Reading a nanobody interface on a lipoprotein

Target lipoprotein: MKVNFIYRIFKILFLSVLFFSCSSDLDFDQTKDLKLEPVFVTNLAYFNVPATQLANSGGGQVLFDEQFFDAFKEKFFRDNLIKAELDFEIENTIIRDFTVEILLLDANGQILETDSYSVPAYSGNSNVIKYPTEVFENQRLELLKKTAKLAFFVRMAPGPALDQNSTGSLKLRSGATAYMEIE

Starting nanobody (VHH): DVQLVESGGGLVQAGGSLRLSCAASGFTFNEYAMYWGRQAPGKGREWVSGILSGSSYTAYASSVKGRFTISRDNAKNTLYLQMNNLKPEDTALYYCARISDGGFITLNDPNAHWGQGTQVTVSS

In silico complex, binder last:
């Protein structure tokens, strides 16, 4: 009995606080001058290619993957986006050099941009290479807003043969940072 | 289940043409990149050509670029390889393949899906 009464009173008080919070003494002139500049971070593409998948392939092999790019699919984000950053990290523990190319493709599959990254062979010390941030502002940002897919091309440079006993992997991680302005 | 069935192979004289087809079923064809590979007698597998899901980008091995054209019809779930100006060194078992989920096209991916292949023989 008392617990149910207290619970009902708590519900009424909670609703009342919500109502009074909506009608609180905000200075609306201050809110007219307020710009909101939120920052959103999200993961993008990831891949992991073990050396054994490359065995008996030799040099010059072309690998590619396609992923939908819907980070900015929402109209609200696109309309308020003033800057974006793409960050790529590659860890290579395979004793071969690689080139990784990343293509921004529109909805019709047309190339909007190609970014190329050199990946040195593993030398015994594990190190994640953090590439310079790809900054999208102004005209470059408009290309990113049109992007519907990412395509990845990986080329293994000539070198010693890999076999089923070869160790290591080629890993890519990526993220996007969106800078927005809401008035 | 994923199924890939190649057809269109045969015997052809050097300088001739063939069109290979790969009928796909058991998956959403238009969401996957596809490729052709080949294996000549006594040789390892060779990557020939690949195409993205949207047909917008194609890649070719240097040995076939300018002679072969990869294409796809997503409405018919079919991959094609138009082979022109065929040479005796093009003689091989030709197979189509789909990438593994979230993976790359590699010749040694145990999770890739392959057809059984169609034989192309080019006589001199």
């Amino acid at each position: 009995m008392k617990v149910n009464f207290i619970y009902r009173i708590f519900k009424i008080l909670f609703l009342s606080v919500l109502f009074f919070s909506c009608s609180s003494d905000l200075d609306f002139d201050q809110t007219k001058d307020l710009k909101l500049e939120p920052v959103f971070v999200t993961n993008l593409a990831y891949f992991n290619v073990p050396a054994t998948q490359l065995a008996n392939s030799g040099g010059g092999q072309v690998l590619f993957d396609e992923q939908f790019f819907d980070a900015f699919k929402e109209k609200f984000f696109r309309d308020n986006l003033i800057k974006a950053e793409l960050d790529f990290e590659i860890e290579n523990t395979i004793i071969r050099d690689f080139t990784v190319e990343i293509l921004l493709l529109d909805a019709n599959g047309q190339i909007l941009e190609t970014d190329s990254y050199s990946v040195p062979a593993y030398s015994g010390n594990s190190n994640v290479i953090k590439y310079p941030t790809e900054v999208f502002e102004n005209q470059r940002l408009e290309l990113l807003k049109k992007t519907a897919k990412l395509a990845f091309f990986v080329r293994m440079a000539p070198g010693p043969a890999l076999d089923q006993n070869s160790t290591g992997s080629l890993k890519l991680r990526s993220g996007a940072t969106a800078y927005m302005e809401i008035e | 289940d994923v199924q890939l069935v190649e057809s269109g192979g045969g015997l052809v004289q050097a300088g001739g043409s063939l069109r290979l087809s790969c009928a796909a079923s058991g998956f959403t064809f238009n969401e996957y990149a596809m490729y052709w590979g080949r294996q000549a007698p006594g040789k390892g597998r060779e990557w020939v050509s690949g195409i993205l899901s949207g047909s917008s980008y194609t890649a070719y091995a240097s040995s076939v670029k300018g002679r072969f054209t990869i294409s796809r019809d997503n409405a018919k779930n079919t991959l094609y390889l138009q082979m022109n100006n065929l040479k005796p060194e093009d003689t091989a078992l030709y197979y189509c393949a789909r990438i593994s989920d979230g993976g790359f096209i590699t010749l040694n991916d145990p999770n890739a899906h392959w057809g059984q292949g169609t034989q192309v023989t080019v006589s001199s």

The site consists mostly of target strands, with hydrophobic F47, V49, L63 and F64 alongside charged D65, E66 and K149. The binder meets it through its three CDR loops and framework residue W47. Numbering runs sequentially along each chain, with no antibody scheme.

Structures and outcomes alike are computed, not measured, with each effect judged by comparing predicted interfaces. Each design adds one binder mutation to the running best, initially the starting sequence.

Problem: What does L52Y do in CDR2?

Solution: Predicted affinity decreases. Leucine rests against target E66 and A151, whereas the tyrosine design cannot be placed reliably. The larger ring may not fit, and leucine stays.

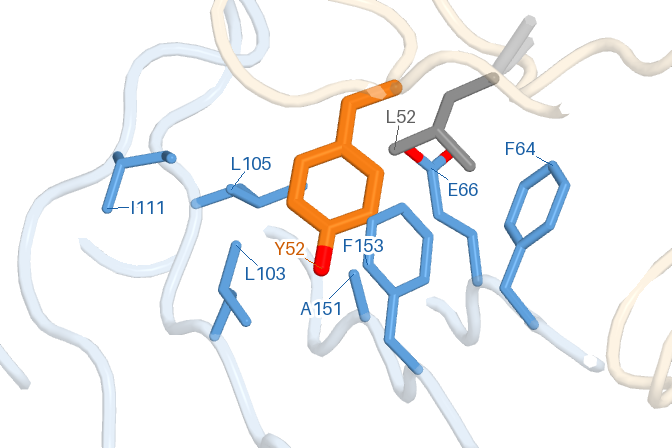
L52Y, with the old side chain gray, the new one orange and target residues, including E66 and A151, blue. Only one of the repeated predictions is pictured each time, with dashes for its possible hydrogen bonds; only those that persist from model to model count as bonds in the text.

Problem: How does I99F in CDR3 fare?

Solution: Predicted affinity is about the same. Isoleucine only grazes target F64 and D65, while phenylalanine lies against both. Binder E31 also gains contact with target F68, and binder S62 a hydrogen bond to the target G59 backbone. These additions bring no evident benefit, so I99 remains.

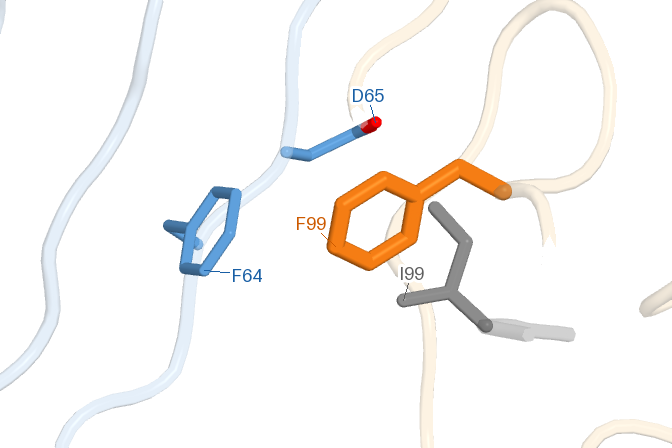
I99F beside target F64 and D65.

Problem: What follows from adding a charge to CDR2 with G54E?

Solution: Predicted affinity hardly moves. Glycine has no steady partner, and glutamate merely brushes target N108 and G109, while binder S56 loses its hydrogen bond to the G109 backbone. Glycine is kept.

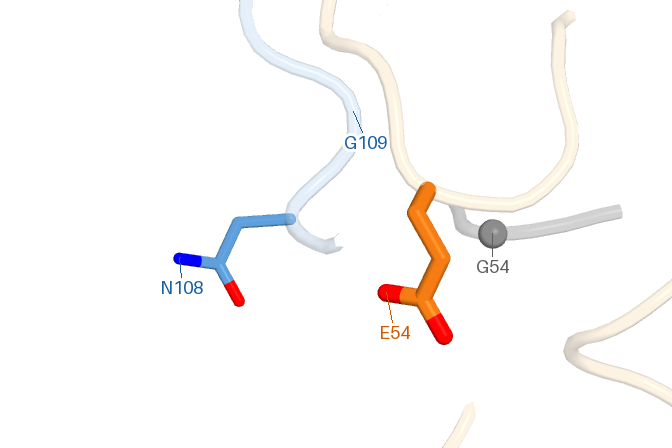
G54E near target N108 and G109.

Problem: How does N108D, an amide-to-acid swap in CDR3, compare?

Solution: It leaves predicted affinity essentially level. Asparagine skims target Q53, and aspartate skims T52, Q53 and N56. The position seems peripheral, and the mutation is set aside.

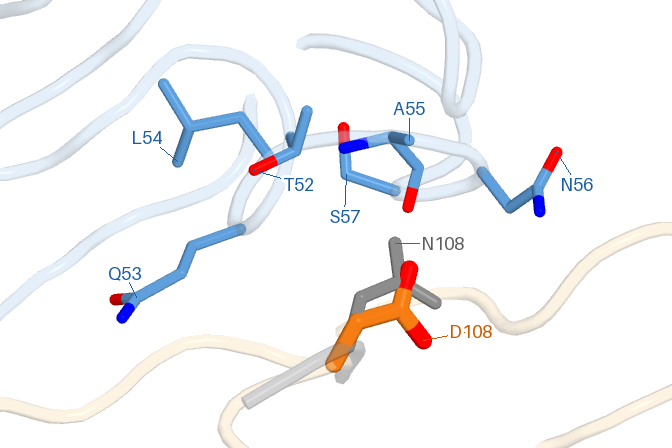
Binder N108D with target T52, Q53 and N56.

Problem: What happens when I105N puts a polar side chain into CDR3?

Solution: Predicted affinity increases. Isoleucine simply leans on target F64. Asparagine sits against L63 and F64, hydrogen-bonds to the target backbone at V62 and F64, and bonds to Q61 through its own backbone. Binder E31 also gains contact with target F68. An amide probably suits this stretch because it can pair with exposed backbone groups, as a hydrocarbon side chain cannot. I105N joins the running best.

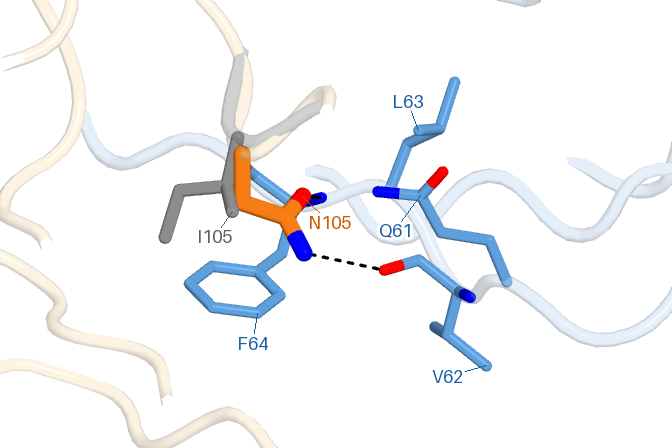
I105N alongside target Q61, V62, L63 and F64.

Problem: What is the effect of S56W in CDR2?

Solution: Predicted affinity decreases sharply. Serine hydrogen-bonds to the backbone of target G109, and with tryptophan no dependable binding arrangement emerges. A small hydroxyl group likely suits this target loop better than a bulky ring, so serine stays.

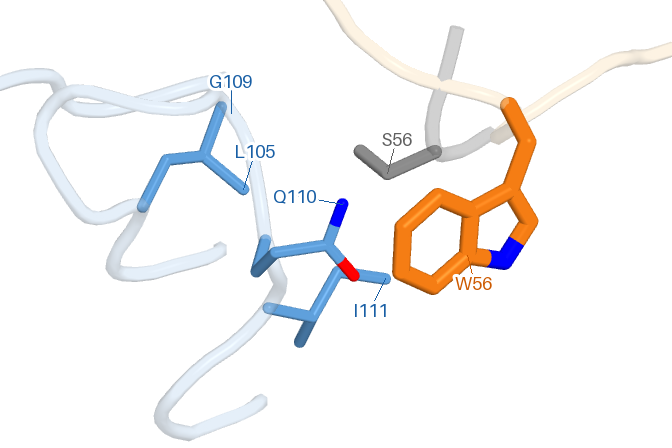
S56W laid onto the earlier design's pose, near target L105, G109, Q110 and I111.

Problem: What comes of shortening a CDR1 side chain with E31D?

Solution: There is little change in predicted affinity. Either acid lies against target F68, suggesting that the exact length matters little. Binder S56 picks up contact with target I111, but the running best keeps E31.

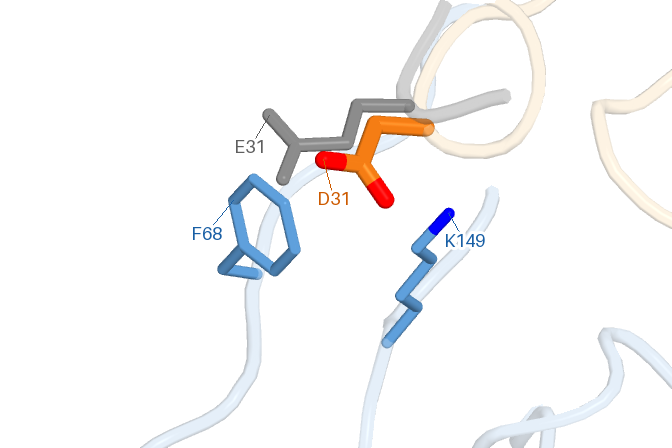
E31D beside target F68 and K149.

Problem: How does the design respond to I51N in CDR2?

Solution: Predicted affinity decreases greatly. Isoleucine scarcely reaches target F64, so its contacts do not explain why the mutant has no trustworthy pose. It may support the nanobody's own fold, and it is retained.

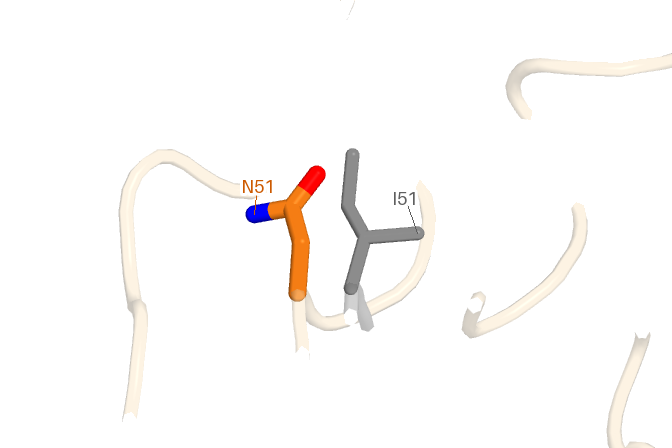
I51N, with no target residue close enough to draw.

Problem: What does S53K do in CDR2?

Solution: A large decrease in predicted affinity follows. Serine hydrogen-bonds to target E66 and K149, and its backbone also bonds to E66. The lysine design has no convincing placement, perhaps because a long side chain disrupts this compact network. Serine stays.

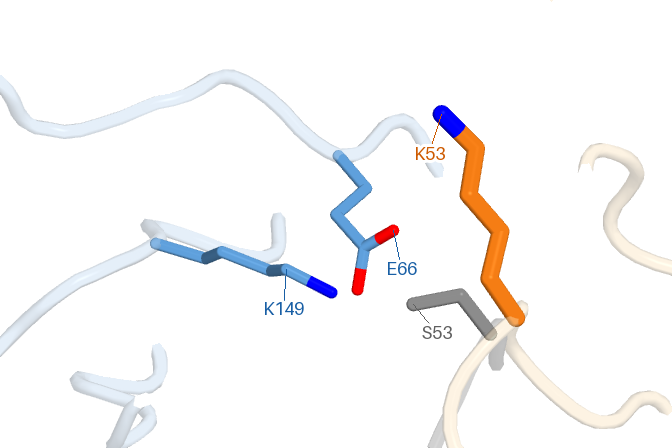
S53K with target E66 and K149.

Problem: How does G103R in CDR3 compare with the running best?

Solution: Predicted affinity decreases. Glycine lightly touches target F64 and D65, while arginine only grazes D65 despite their opposite charges. Binder Y57 gains contact with target I111, but binder E31 loses target F68. The loop may need the flexibility of glycine, which is kept.

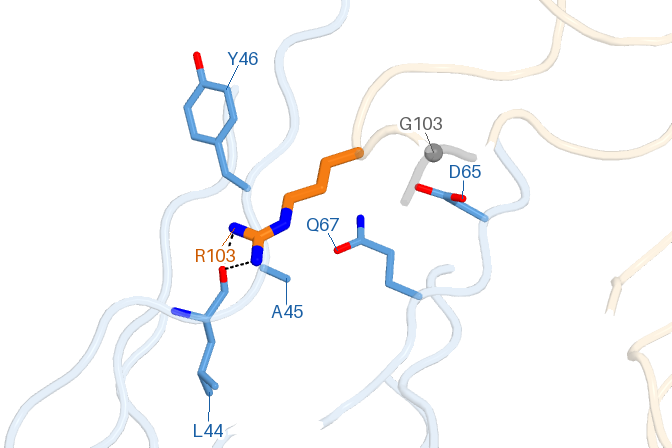
G103R near target Y46, D65 and Q67, with the old binder laid onto the new pose.

Problem: What if CDR2 takes an aromatic ring through S53F?

Solution: Predicted affinity decreases steeply. Phenylalanine lacks the hydroxyl that bonds to target E66 and K149, and the complex cannot be modelled with confidence. Since lysine fares similarly, bulk or the missing hydroxyl is a likelier cause than charge. S53 remains.

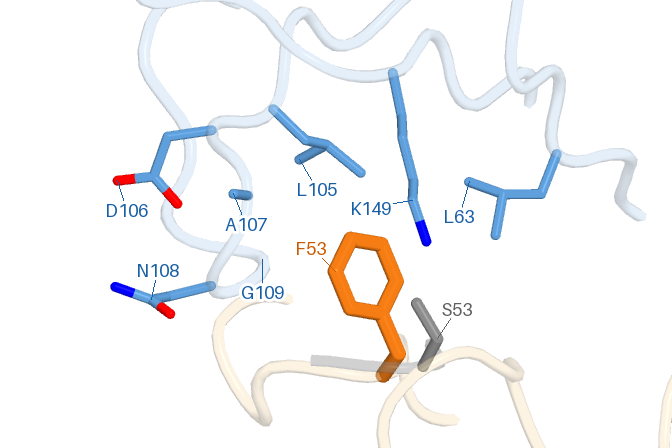
S53F with target residues including L105, N108, G109 and K149.

Problem: What results from D101P in CDR3?

Solution: Predicted affinity increases. Aspartate has no lasting target contact, whereas proline brushes D65, E66 and Q67, and the backbone of binder G102 now hydrogen-bonds to D65. Binder W47 loses packing against target Q61 and V62, and binder Y57 loses a hydrogen bond to target E101. Proline may help by stiffening the loop or by removing a negative charge near target acids. D101P is carried forward.

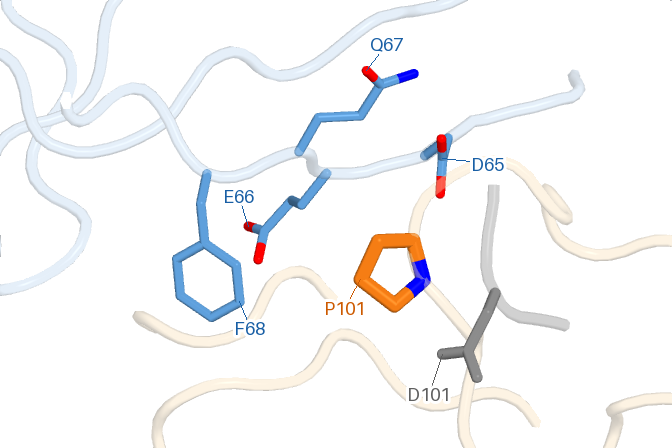
Binder D101P beside target D65, E66, Q67 and F68.

Problem: How does F104N, trading a CDR3 ring for an amide, turn out?

Solution: Predicted affinity holds roughly steady. Phenylalanine nestles among target F47, V49, L63, F64, D65, F152 and V154. Asparagine keeps V49 and hydrogen-bonds to Q53 and the N48 backbone. Elsewhere, binder W47 shifts from target F64 to Q61, binder L52 and Y57 gain packing, and binder N105 loses its links to target V62 and L63. Gains plausibly offset losses, and F104 stays.

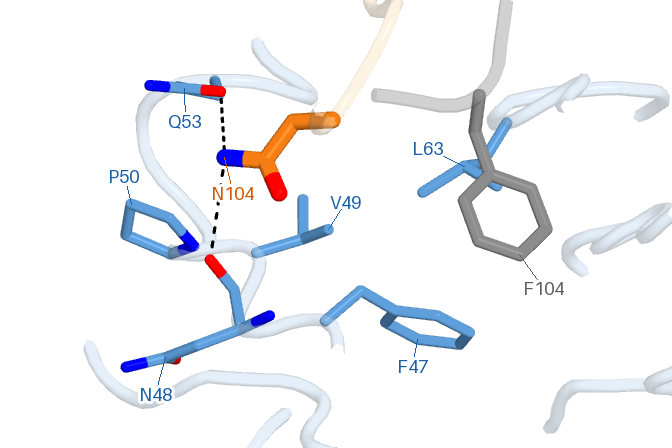
F104N near target F47, N48, V49 and Q53, with the old binder laid onto the new pose.

Problem: What is the effect of T106L in CDR3?

Solution: This design increases predicted affinity. Threonine rests on target Q53, and leucine keeps that contact while reaching L63. Its longer, nonpolar side chain probably suits that hydrophobic neighbour. T106L enters the running best.

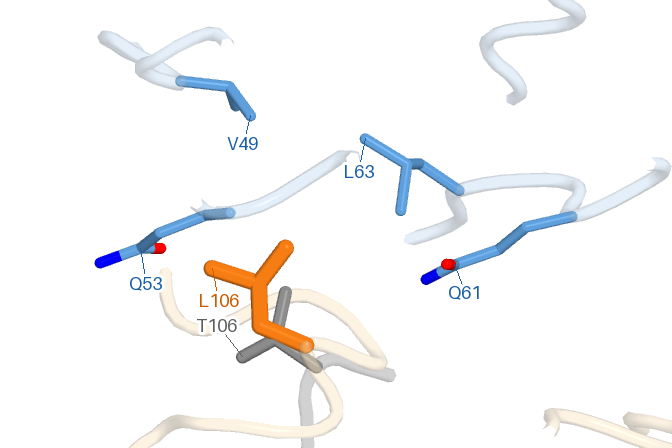
T106L among target V49, Q53, Q61 and L63.

Problem: What happens when L107V shortens the next CDR3 residue?

Solution: Predicted affinity increases. Leucine just reaches target N56, and valine has no steady target partner. Binder L52 gains target F64 and loses A151, while binder S56 loses target I111. These contacts offer no clear explanation, so the effect may be indirect. L107V is kept.

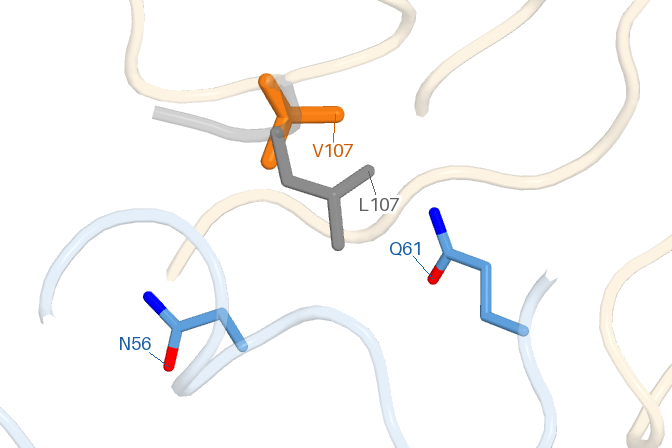
L107V near target N56 and Q61.

The best design overall combines I105N, D101P, T106L and L107V. Its predicted affinity is far higher than the start's, and its interface is modelled with confidence.

Final nanobody: DVQLVESGGGLVQAGGSLRLSCAASGFTFNEYAMYWGRQAPGKGREWVSGILSGSSYTAYASSVKGRFTISRDNAKNTLYLQMNNLKPEDTALYYCARISPGGFNLVNDPNAHWGQGTQVTVSS

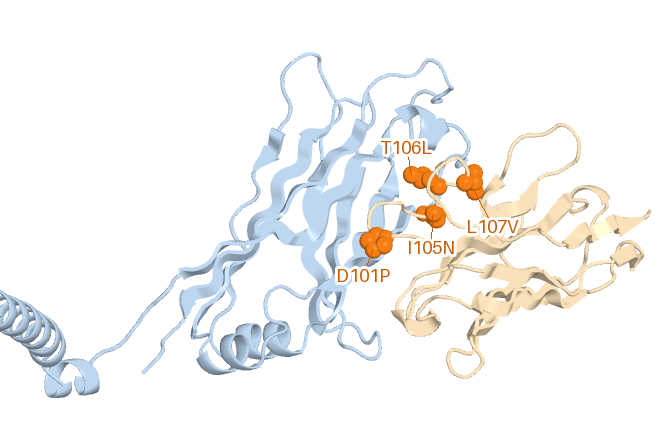
The whole final complex, with the target pale blue, the binder pale orange and side chains that differ from the start as orange spheres.

The predictions favor a CDR3 that combines packing with hydrogen bonds along target residues V62 to D65. On the binder, that means an amide at 105 to pair with the target backbone, proline at 101 beside the bonding backbone of G102, leucine at 106 against target Q53, and the smaller valine at 107. Binder F104 covers a hydrophobic patch, though a hydrogen-bonding asparagine does about as well. Binder W47, L52 and I99 supply nonpolar contact with target F64.

In CDR2, the predictions favor small polar side chains: S53 for target E66 and K149, and S56 for the target G109 backbone. They argue against bulky residues at either position, tyrosine at 52, asparagine at 51 and arginine at CDR3 position 103. Adding an acid at binder position 54 or 108 brings no predicted gain.